# Redesigning an antibody Fv against a putative quinol monooxygenase

The target was a putative quinol monooxygenase from an unclassified Pseudomonas.

Target sequence: MSNAVHLLATLHAHPGHGPTLEAALRQLVPASRAEAGCLQYELHQDRDTPERFYMLEIWRSAAALEHHRQTEHFLRFGREHGHLLANFKLTYHTPLA

Starting Fv, numbered sequentially along each chain: VH: EVQLVESGGGLVQPGGSLRLSCAASGFTFSDAIIHWVRQAPGKGLEWVGLIAPEDGSAIYDPKFQDRATISADNSKNTAYLQMNSLRAEDTAVYYCARQEGTFLLYWGQGTLVTVSS VL: DIQMTQSPSSLSASVGDRVTITCRASRDVFNFLNWYQQKPGKAPKVLIYYGDNLAEGVPSRFSGSGSGTDYTLTISSLQPEDFATYYCLQNYETPRTFGQGTKVEIK

Predicted complex (target, then binder):
Amino acid sequence: MSNAVHLLATLHAHPGHGPTLEAALRQLVPASRAEAGCLQYELHQDRDTPERFYMLEIWRSAAALEHHRQTEHFLRFGREHGHLLANFKLTYHTPLA
Amino acid sequence: EVQLVESGGGLVQPGGSLRLSCAASGFTFSDAIIHWVRQAPGKGLEWVGLIAPEDGSAIYDPKFQDRATISADNSKNTAYLQMNSLRAEDTAVYYCARQEGTFLLYWGQGTLVTVSS
Amino acid sequence: DIQMTQSPSSLSASVGDRVTITCRASRDVFNFLNWYQQKPGKAPKVLIYYGDNLAEGVPSRFSGSGSGTDYTLTISSLQPEDFATYYCLQNYETPRTFGQGTKVEIK
Repeated sequence: MSNAVHLLATLHAHPGHGPTLEAALRQLVPASRAEAGCLQYELHQDRDTPERFYMLEIWRSAAALEHHRQTEHFLRFGREHGHLLANFKLTYHTPLA
Repeated sequence: EVQLVESGGGLVQPGGSLRLSCAASGFTFSDAIIHWVRQAPGKGLEWVGLIAPEDGSAIYDPKFQDRATISADNSKNTAYLQMNSLRAEDTAVYYCARQEGTFLLYWGQGTLVTVSS
Repeated sequence: DIQMTQSPSSLSASVGDRVTITCRASRDVFNFLNWYQQKPGKAPKVLIYYGDNLAEGVPSRFSGSGSGTDYTLTISSLQPEDFATYYCLQNYETPRTFGQGTKVEIK
């Protein structure tokens, strides 16, 4: 687990597109969790900004994350739903506790 | 300190083959993602492919997939690029690089492959 | 494949100038866009990753911006050591693809 990759994806929908983005993200969750390298994949919504979503992710290794980025469900999300995103940011982080 | 050192370049004839090595040190090789990138003289950078040494899986630019093999030997902390059916347009400096997050942070010095008769 | 088009292909500028280089992707790359600097005879060096993050040890005169298909590298005050060729790279899908490069010459 010392080589696990922790990242936070922040996804912000264009105004009025929050529910559509949420539905798309909800479909991405079970496919991502089914990957052998996925240790955590949790979808969260910002409490004050309903069009903003977070994916809390832990992957067992850099290789596992690379495999995730090559899956059809990851790439299809970008192709079919990327237009909903006003902003998308990845933050890599180190667990301290 | 993290180091990558390419070797195995040189002069080859068209139609020939060669195997380039990327010797790694200063990090846990099996946990990394190693890329191969090439650059023809006076030209831009071109991605060839990558390998995950943990499970040996490799991903290629399709234009190379029928004649390139990327592999790794974890016991030697070394990644390899095997190129077959070499052509003049394969003349390039070949780099290996280690991925950090979403970018290539550590690069080797490159090894020159010259394909000419 | 996602094609990356850099503009301009070359430029000349004076020390202290503000330099802007653009990179346009043929499809959205979702900020999986890096900028590299390459000096003659050397391996590339990352400047900016994930669209707008400054890599460690890179001078603050370098910055990245953009989203979607349009990305920009800015050098706020060009220095003599910034003579180099600059490349963008999309790291969203396979194959990864570089822009054709922008050569910056110091006058």

All structures and binding effects here were predicted by a model, and experiments might show otherwise.

Step 1. The first replacement was alanine in place of VL Gly51, a CDR-L2 residue with no lasting target contact. Computed binding was essentially unchanged, and the starting design remained the incumbent, the best so far. Alanine made no steady contact either, which probably explained why its added methyl group mattered little.

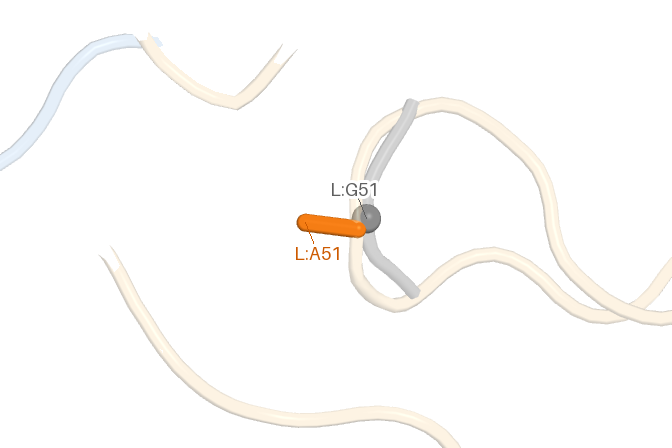
Alanine in place of VL Gly51, with old in gray and new in orange; target residues, blue in these close-ups, are too distant to appear here. These views use one predicted model apiece and draw its polar contacts as dashes; only those that persist from model to model count as bonds in the text.

Step 2. This variant had lysine in place of VH Ser57 (CDR-H2), glutamate in place of VH Gly101 (CDR-H3) and aspartate in place of VL Glu93 (CDR-L3). The serine had hydrogen-bonded to target His67, while the other two had only grazed target Tyr92 and Leu75, respectively. The variant was predicted to bind far more tightly and became the incumbent. VH Glu101 now packed against target Tyr92 and VL Asp93 against target Leu75, while the lysine merely brushed target His67. Closer packing may have outweighed the lost hydrogen bond, but no replacement could be credited alone.

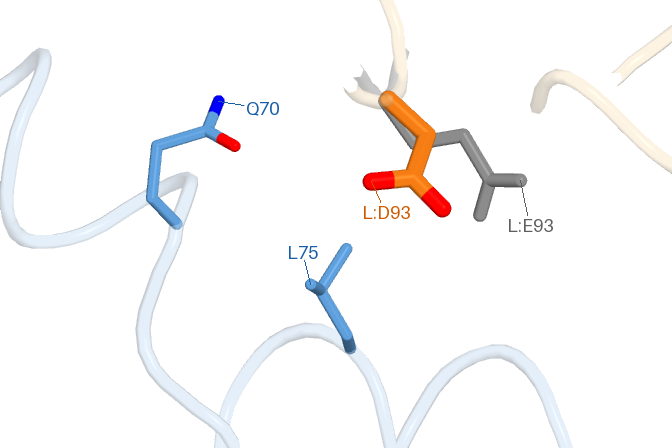
Aspartate in place of VL Glu93, with target Gln70 and Leu75.

Step 3. Next came lysine in place of VH Leu50 and serine in place of VH Lys57, both in CDR-H2. The leucine had rested against target Glu66, and the old lysine had skimmed target His67. Computed binding went down sharply, so the incumbent stayed. No reliable bound arrangement emerged. Since serine had been compatible with the starting interface, suspicion fell on VH Lys50: burying a charge can be costly even beside a glutamate.

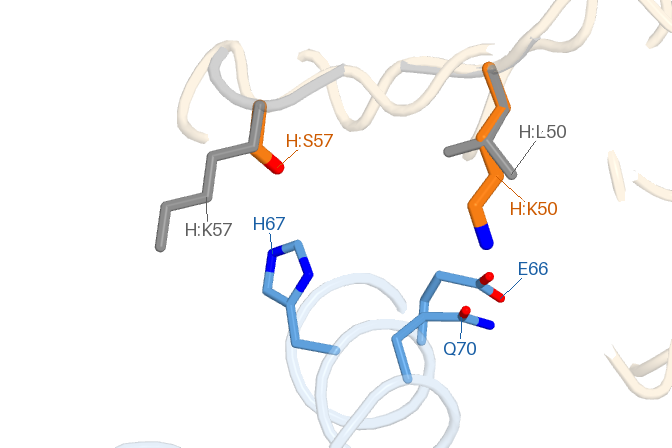
Lysine in place of VH Leu50 and serine in place of VH Lys57, overlaid on the incumbent's pose with target Glu66, His67 and Gln70.

Step 4. Proline in place of VH Glu101 was combined with tyrosines in place of VL Asn91 and Thr94 in CDR-L3. The glutamate had packed against target Tyr92, the asparagine's backbone had hydrogen-bonded to target Arg69, and the threonine had bonded to target Gln70. The combination greatly underperformed the incumbent in silico and was dropped. Proline touched target Val5 and Tyr92, VL Tyr91 lay against target Arg69 without the backbone bond, and VL Tyr94 met target Gln70. Both VL Tyr94 and VH Gln99 gained hydrogen bonds to target Glu66, while VH Glu54 left target Ala63. Bulky rings and a stiffened loop may have strained the fit despite the new contacts.

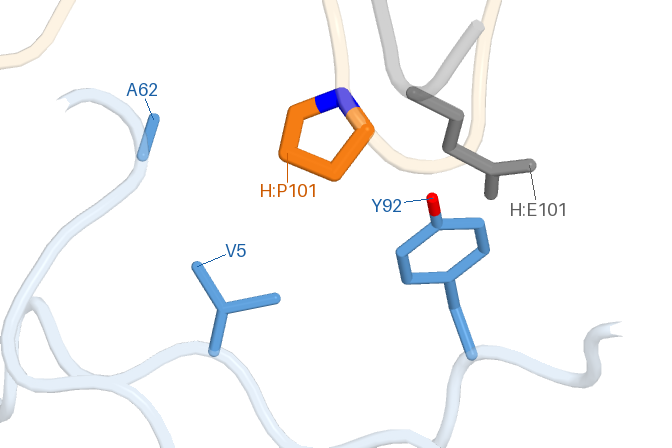
Proline in place of VH Glu101, with target Val5, Ala62 and Tyr92.

Step 5. This step put proline in place of VH Lys57, which had grazed target His67, and isoleucine in place of VL Phe30 (CDR-L1), which had covered target Gly78, Gly82 and Phe88. The result was far inferior by the score and was discarded. Its position on the target was too uncertain to assign contacts. Proline may have distorted CDR-H2, or isoleucine, branched near the backbone, may have fitted poorly against the target's helix.

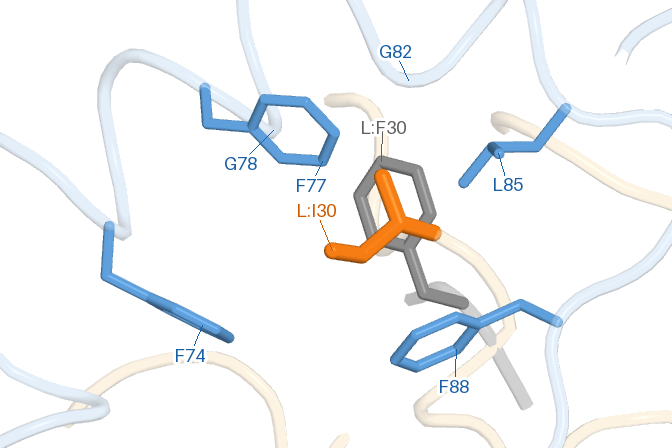
Isoleucine in place of VL Phe30, with target residues including Gly78, Gly82 and Phe88.

Step 6. The replacements were valine in place of VH Asp31 (CDR-H1), leucine in place of VL Tyr50 (CDR-L2) and asparagine in place of VL Thr94. The old residues had hydrogen-bonded to the target at Asn3, the Phe88 backbone and Gln70, respectively, and the tyrosine had also lain along target Lys89 and Leu90. Predicted to bind more weakly, the variant was set aside. Valine still touched target Asn3 and leucine target Leu90, but asparagine scarcely reached target Gln70. Losing the hydrogen bonds was a plausible cause, though their separate effects were unknown.

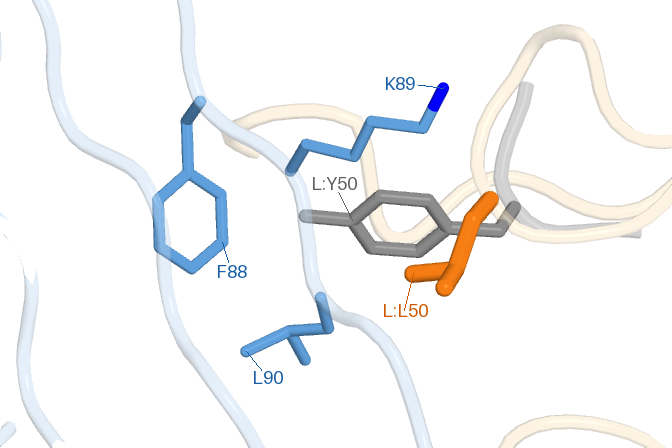
Leucine in place of VL Tyr50, with target Phe88, Lys89 and Leu90.

Step 7. Isoleucine in place of VH Thr102 (CDR-H3) accompanied histidine in place of VL Asn91. The threonine had leaned on target Tyr92, and the asparagine's backbone had bonded to target Arg69. Computed binding went down steeply, leaving the incumbent unchanged. Both contacts survived and histidine added a hydrogen bond to target Arg69, although VL Asp93 lost its packing with target Leu75. These contacts did not readily explain so large a fall.

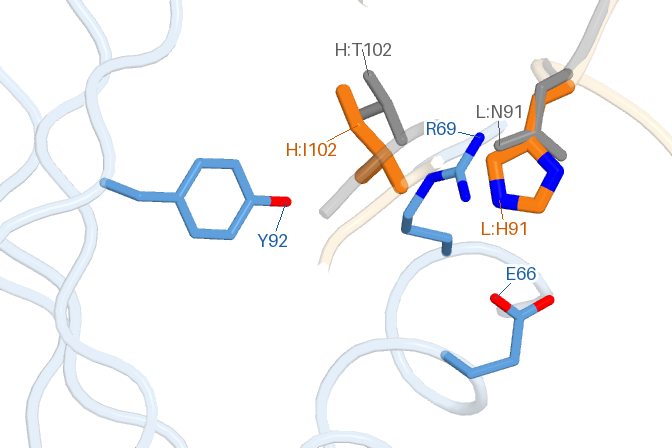
Histidine in place of VL Asn91 and isoleucine in place of VH Thr102, with target Glu66, Arg69 and Tyr92.

Step 8. The next variant carried phenylalanine in place of VH Asp55 (CDR-H2) and lysine in place of VL Tyr92 (CDR-L3). The aspartate had lightly touched target Ala63, and the tyrosine had nestled against target Phe74 and Leu75. It underperformed heavily in silico and was not kept. No dependable complex was predicted. A charge facing that hydrophobic patch was a likely liability, though the bulky phenylalanine could also have contributed.

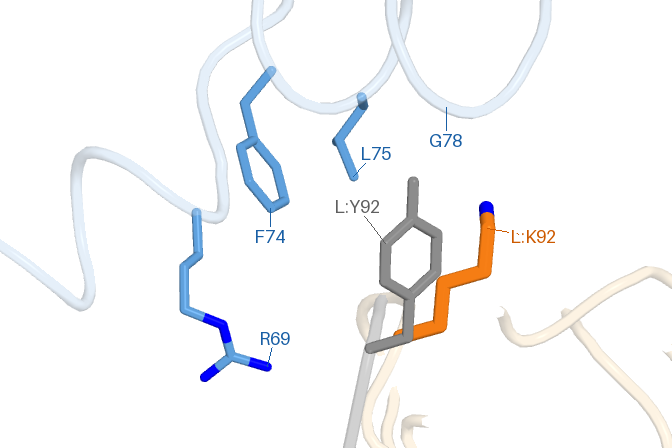
Lysine in place of VL Tyr92, overlaid on the incumbent's pose with target Arg69, Phe74, Leu75 and Gly78.

Step 9. Leucine in place of VL Tyr92 was tried alone, again removing the ring beside target Phe74 and Leu75. This design was inferior to the incumbent by the score and was dropped. Leucine's backbone hydrogen-bonded to target Arg69, but the ring's packing was gone, and VL Asp93 also slipped off target Leu75. Hydrophobicity alone seemed insufficient here, perhaps because the patch required the reach and flat face of a ring.

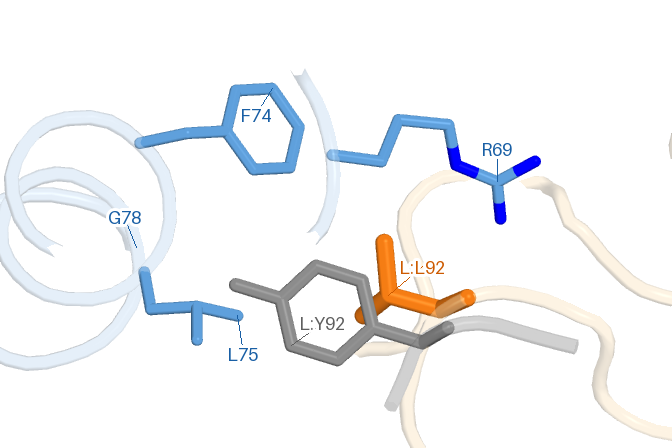
Leucine in place of VL Tyr92, with target Arg69, Phe74, Leu75 and Gly78.

Step 10. Glycine in place of VH Leu50 and valine in place of VH Thr102 altered residues that had packed against target Glu66 and Tyr92, respectively. The variant was predicted to bind much more weakly, and the incumbent stood. It could not be placed reliably on the target. Glycine may have left a cavity, while valine removed a possibly useful hydroxyl group.

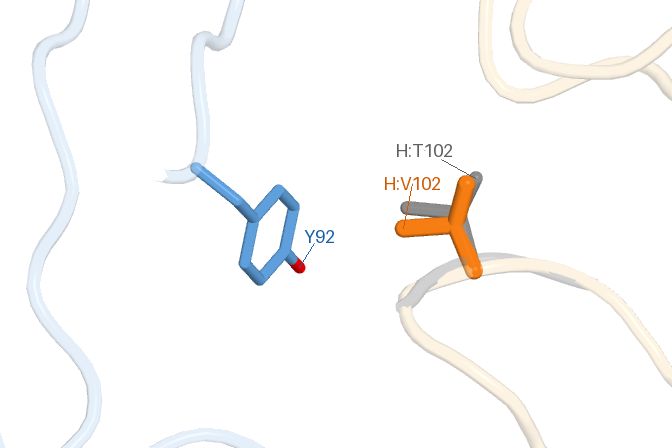
Valine in place of VH Thr102, overlaid on the incumbent's pose with target Tyr92.

Step 11. Aspartate in place of VH Thr102 was paired with leucine in place of VL Phe30. The threonine had contacted target Tyr92, and the phenylalanine target Gly78, Gly82 and Phe88. Computed binding went up, making this the incumbent. Aspartate kept the packing, added a hydrogen bond to target Tyr92 and formed a salt bridge with target Arg69. Leucine settled against target Phe77, Gly78 and Phe88. Elsewhere, VL Asp28 reached target Gly82, and VL Tyr92 bonded to the backbone of target Leu75 and Gly78. Target Arg69 lost its bond to VL Asn91 but no longer sat near the like-charged VL Arg96. Better charge pairing was a plausible reason for the gain, though the leucine's share could not be separated.

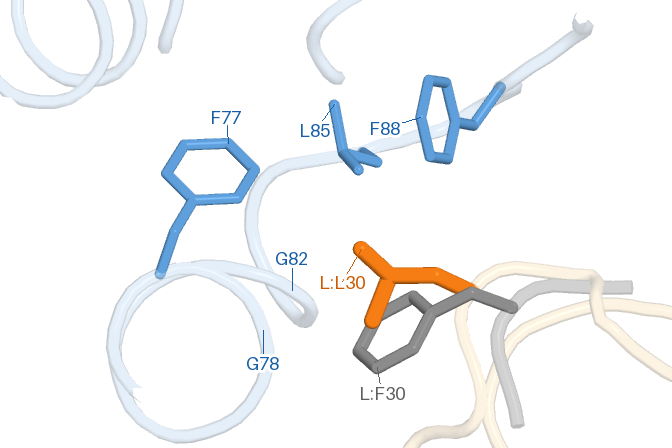
Leucine in place of VL Phe30, with target Phe77, Gly78, Gly82, Leu85 and Phe88.

Step 12. Threonine went in place of VL Asn91, which by then had no persistent target contact. The variant was about level by the score, so the incumbent was retained. Threonine likewise formed no steady contact, while VL Tyr92 gained packing with target Gly78 and VL Asp28 lost it with target Gly82. These shifts were perhaps minor or offsetting.

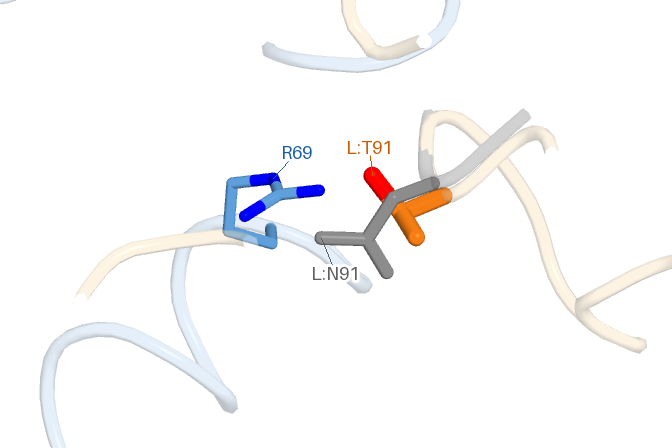
Threonine in place of VL Asn91, with target Arg69.

Step 13. Serine in place of VL Thr94 trimmed a side chain that had hydrogen-bonded to target Gln70. Computed binding hardly moved, and the incumbent kept its threonine. Serine made the same bond, suggesting that the methyl group contributed little.

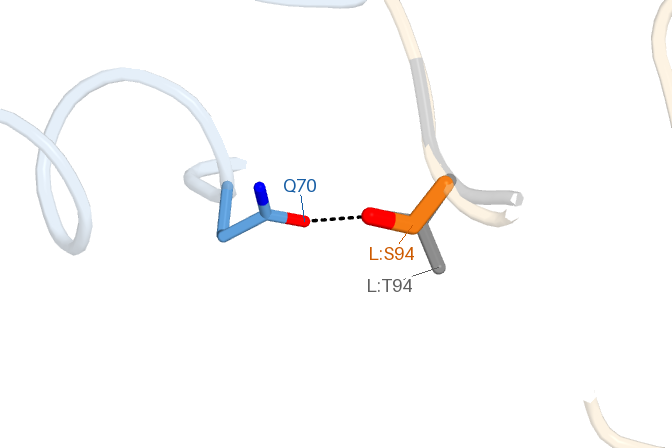
Serine in place of VL Thr94, with target Gln70.

Step 14. This step placed glycine in place of VH Asp102, the partner of target Arg69 and Tyr92, and glutamate in place of VL Asn53 (CDR-L2), which had no stable contact. The variant underperformed by a wide margin in silico and was discarded. Its binding geometry was unresolved. Removing the aspartate's salt bridge and hydrogen bond seemed the likelier cause, although the added VL charge was not tested alone.

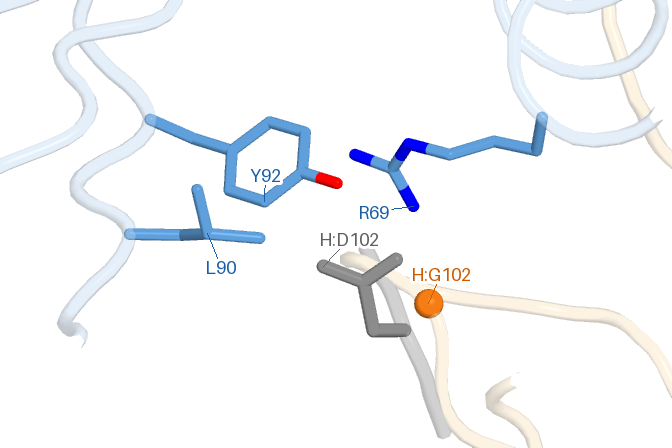
Glycine in place of VH Asp102, overlaid on the incumbent's pose with target Arg69, Leu90 and Tyr92.

Step 15. Isoleucine in place of VL Asn31 (CDR-L1) exchanged a residue that had hydrogen-bonded to the backbone of target Phe88. The variant was predicted to bind more tightly and became the incumbent. Isoleucine packed against that same phenylalanine, while VL Asp28 lost contact with target Gly82. Burying nonpolar surface may have been worth more than a hydrogen bond for which water could compete.

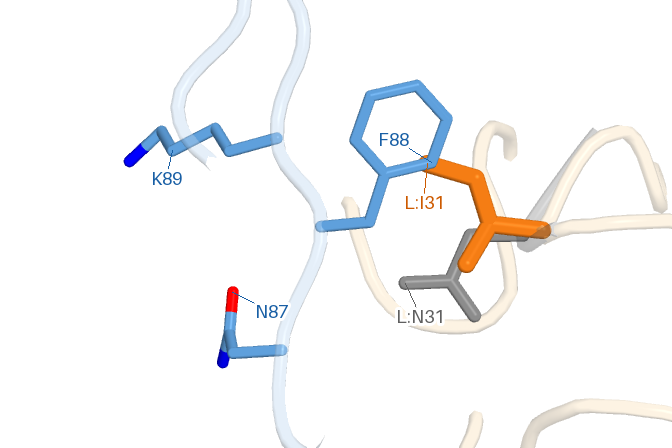
Isoleucine in place of VL Asn31, with target Asn87, Phe88 and Lys89.

The best design came from step 15 and was far superior to the start by the score, with a confidently predicted interface. It carried VH Lys57, Glu101 and Asp102, together with VL Leu30, Ile31 and Asp93.

Final sequence: VH: EVQLVESGGGLVQPGGSLRLSCAASGFTFSDAIIHWVRQAPGKGLEWVGLIAPEDGKAIYDPKFQDRATISADNSKNTAYLQMNSLRAEDTAVYYCARQEEDFLLYWGQGTLVTVSS VL: DIQMTQSPSSLSASVGDRVTITCRASRDVLIFLNWYQQKPGKAPKVLIYYGDNLAEGVPSRFSGSGSGTDYTLTISSLQPEDFATYYCLQNYDTPRTFGQGTKVEIK

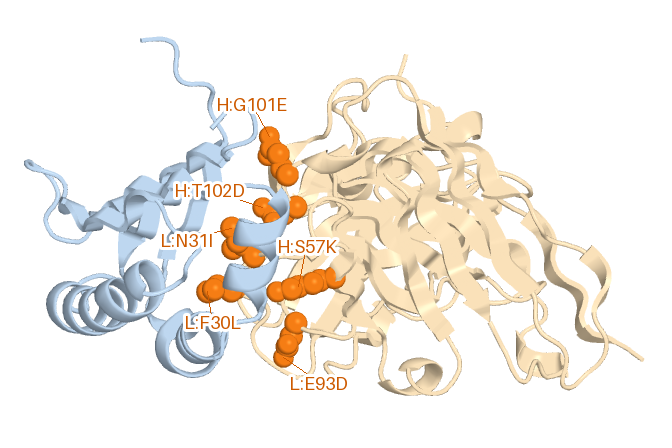
The final complex, with the target pale blue, the binder pale orange and side chains that differ from the start as orange spheres.

The predictions favored complementary charges for this target: VH Asp102 facing target Arg69 and Tyr92, and VL Arg96 facing target Glu66. They also favored aromatic packing, with VL Tyr92 on target Phe74 and Leu75, and aliphatic side chains beside target Phe88, namely VL Leu30 and Ile31. Single replacements supported VL Tyr92 and Ile31 most directly. VL Phe32, never varied, and VL Tyr50 covered target Leu90, while VH Leu50, VH Glu101 and VL Asp93 supplied further packing. Either small hydroxyl side chain suited VL position 94.

The predictions argued against removing the VL Tyr92 ring. Less certainly, because the replacements came in groups, they disfavored lysine or glycine at VH 50, nonpolar residues or glycine at VH 102, proline at VH 57 or 101, isoleucine at VL 30, leucine at VL 50, and bulky rings at VL 91 or 94.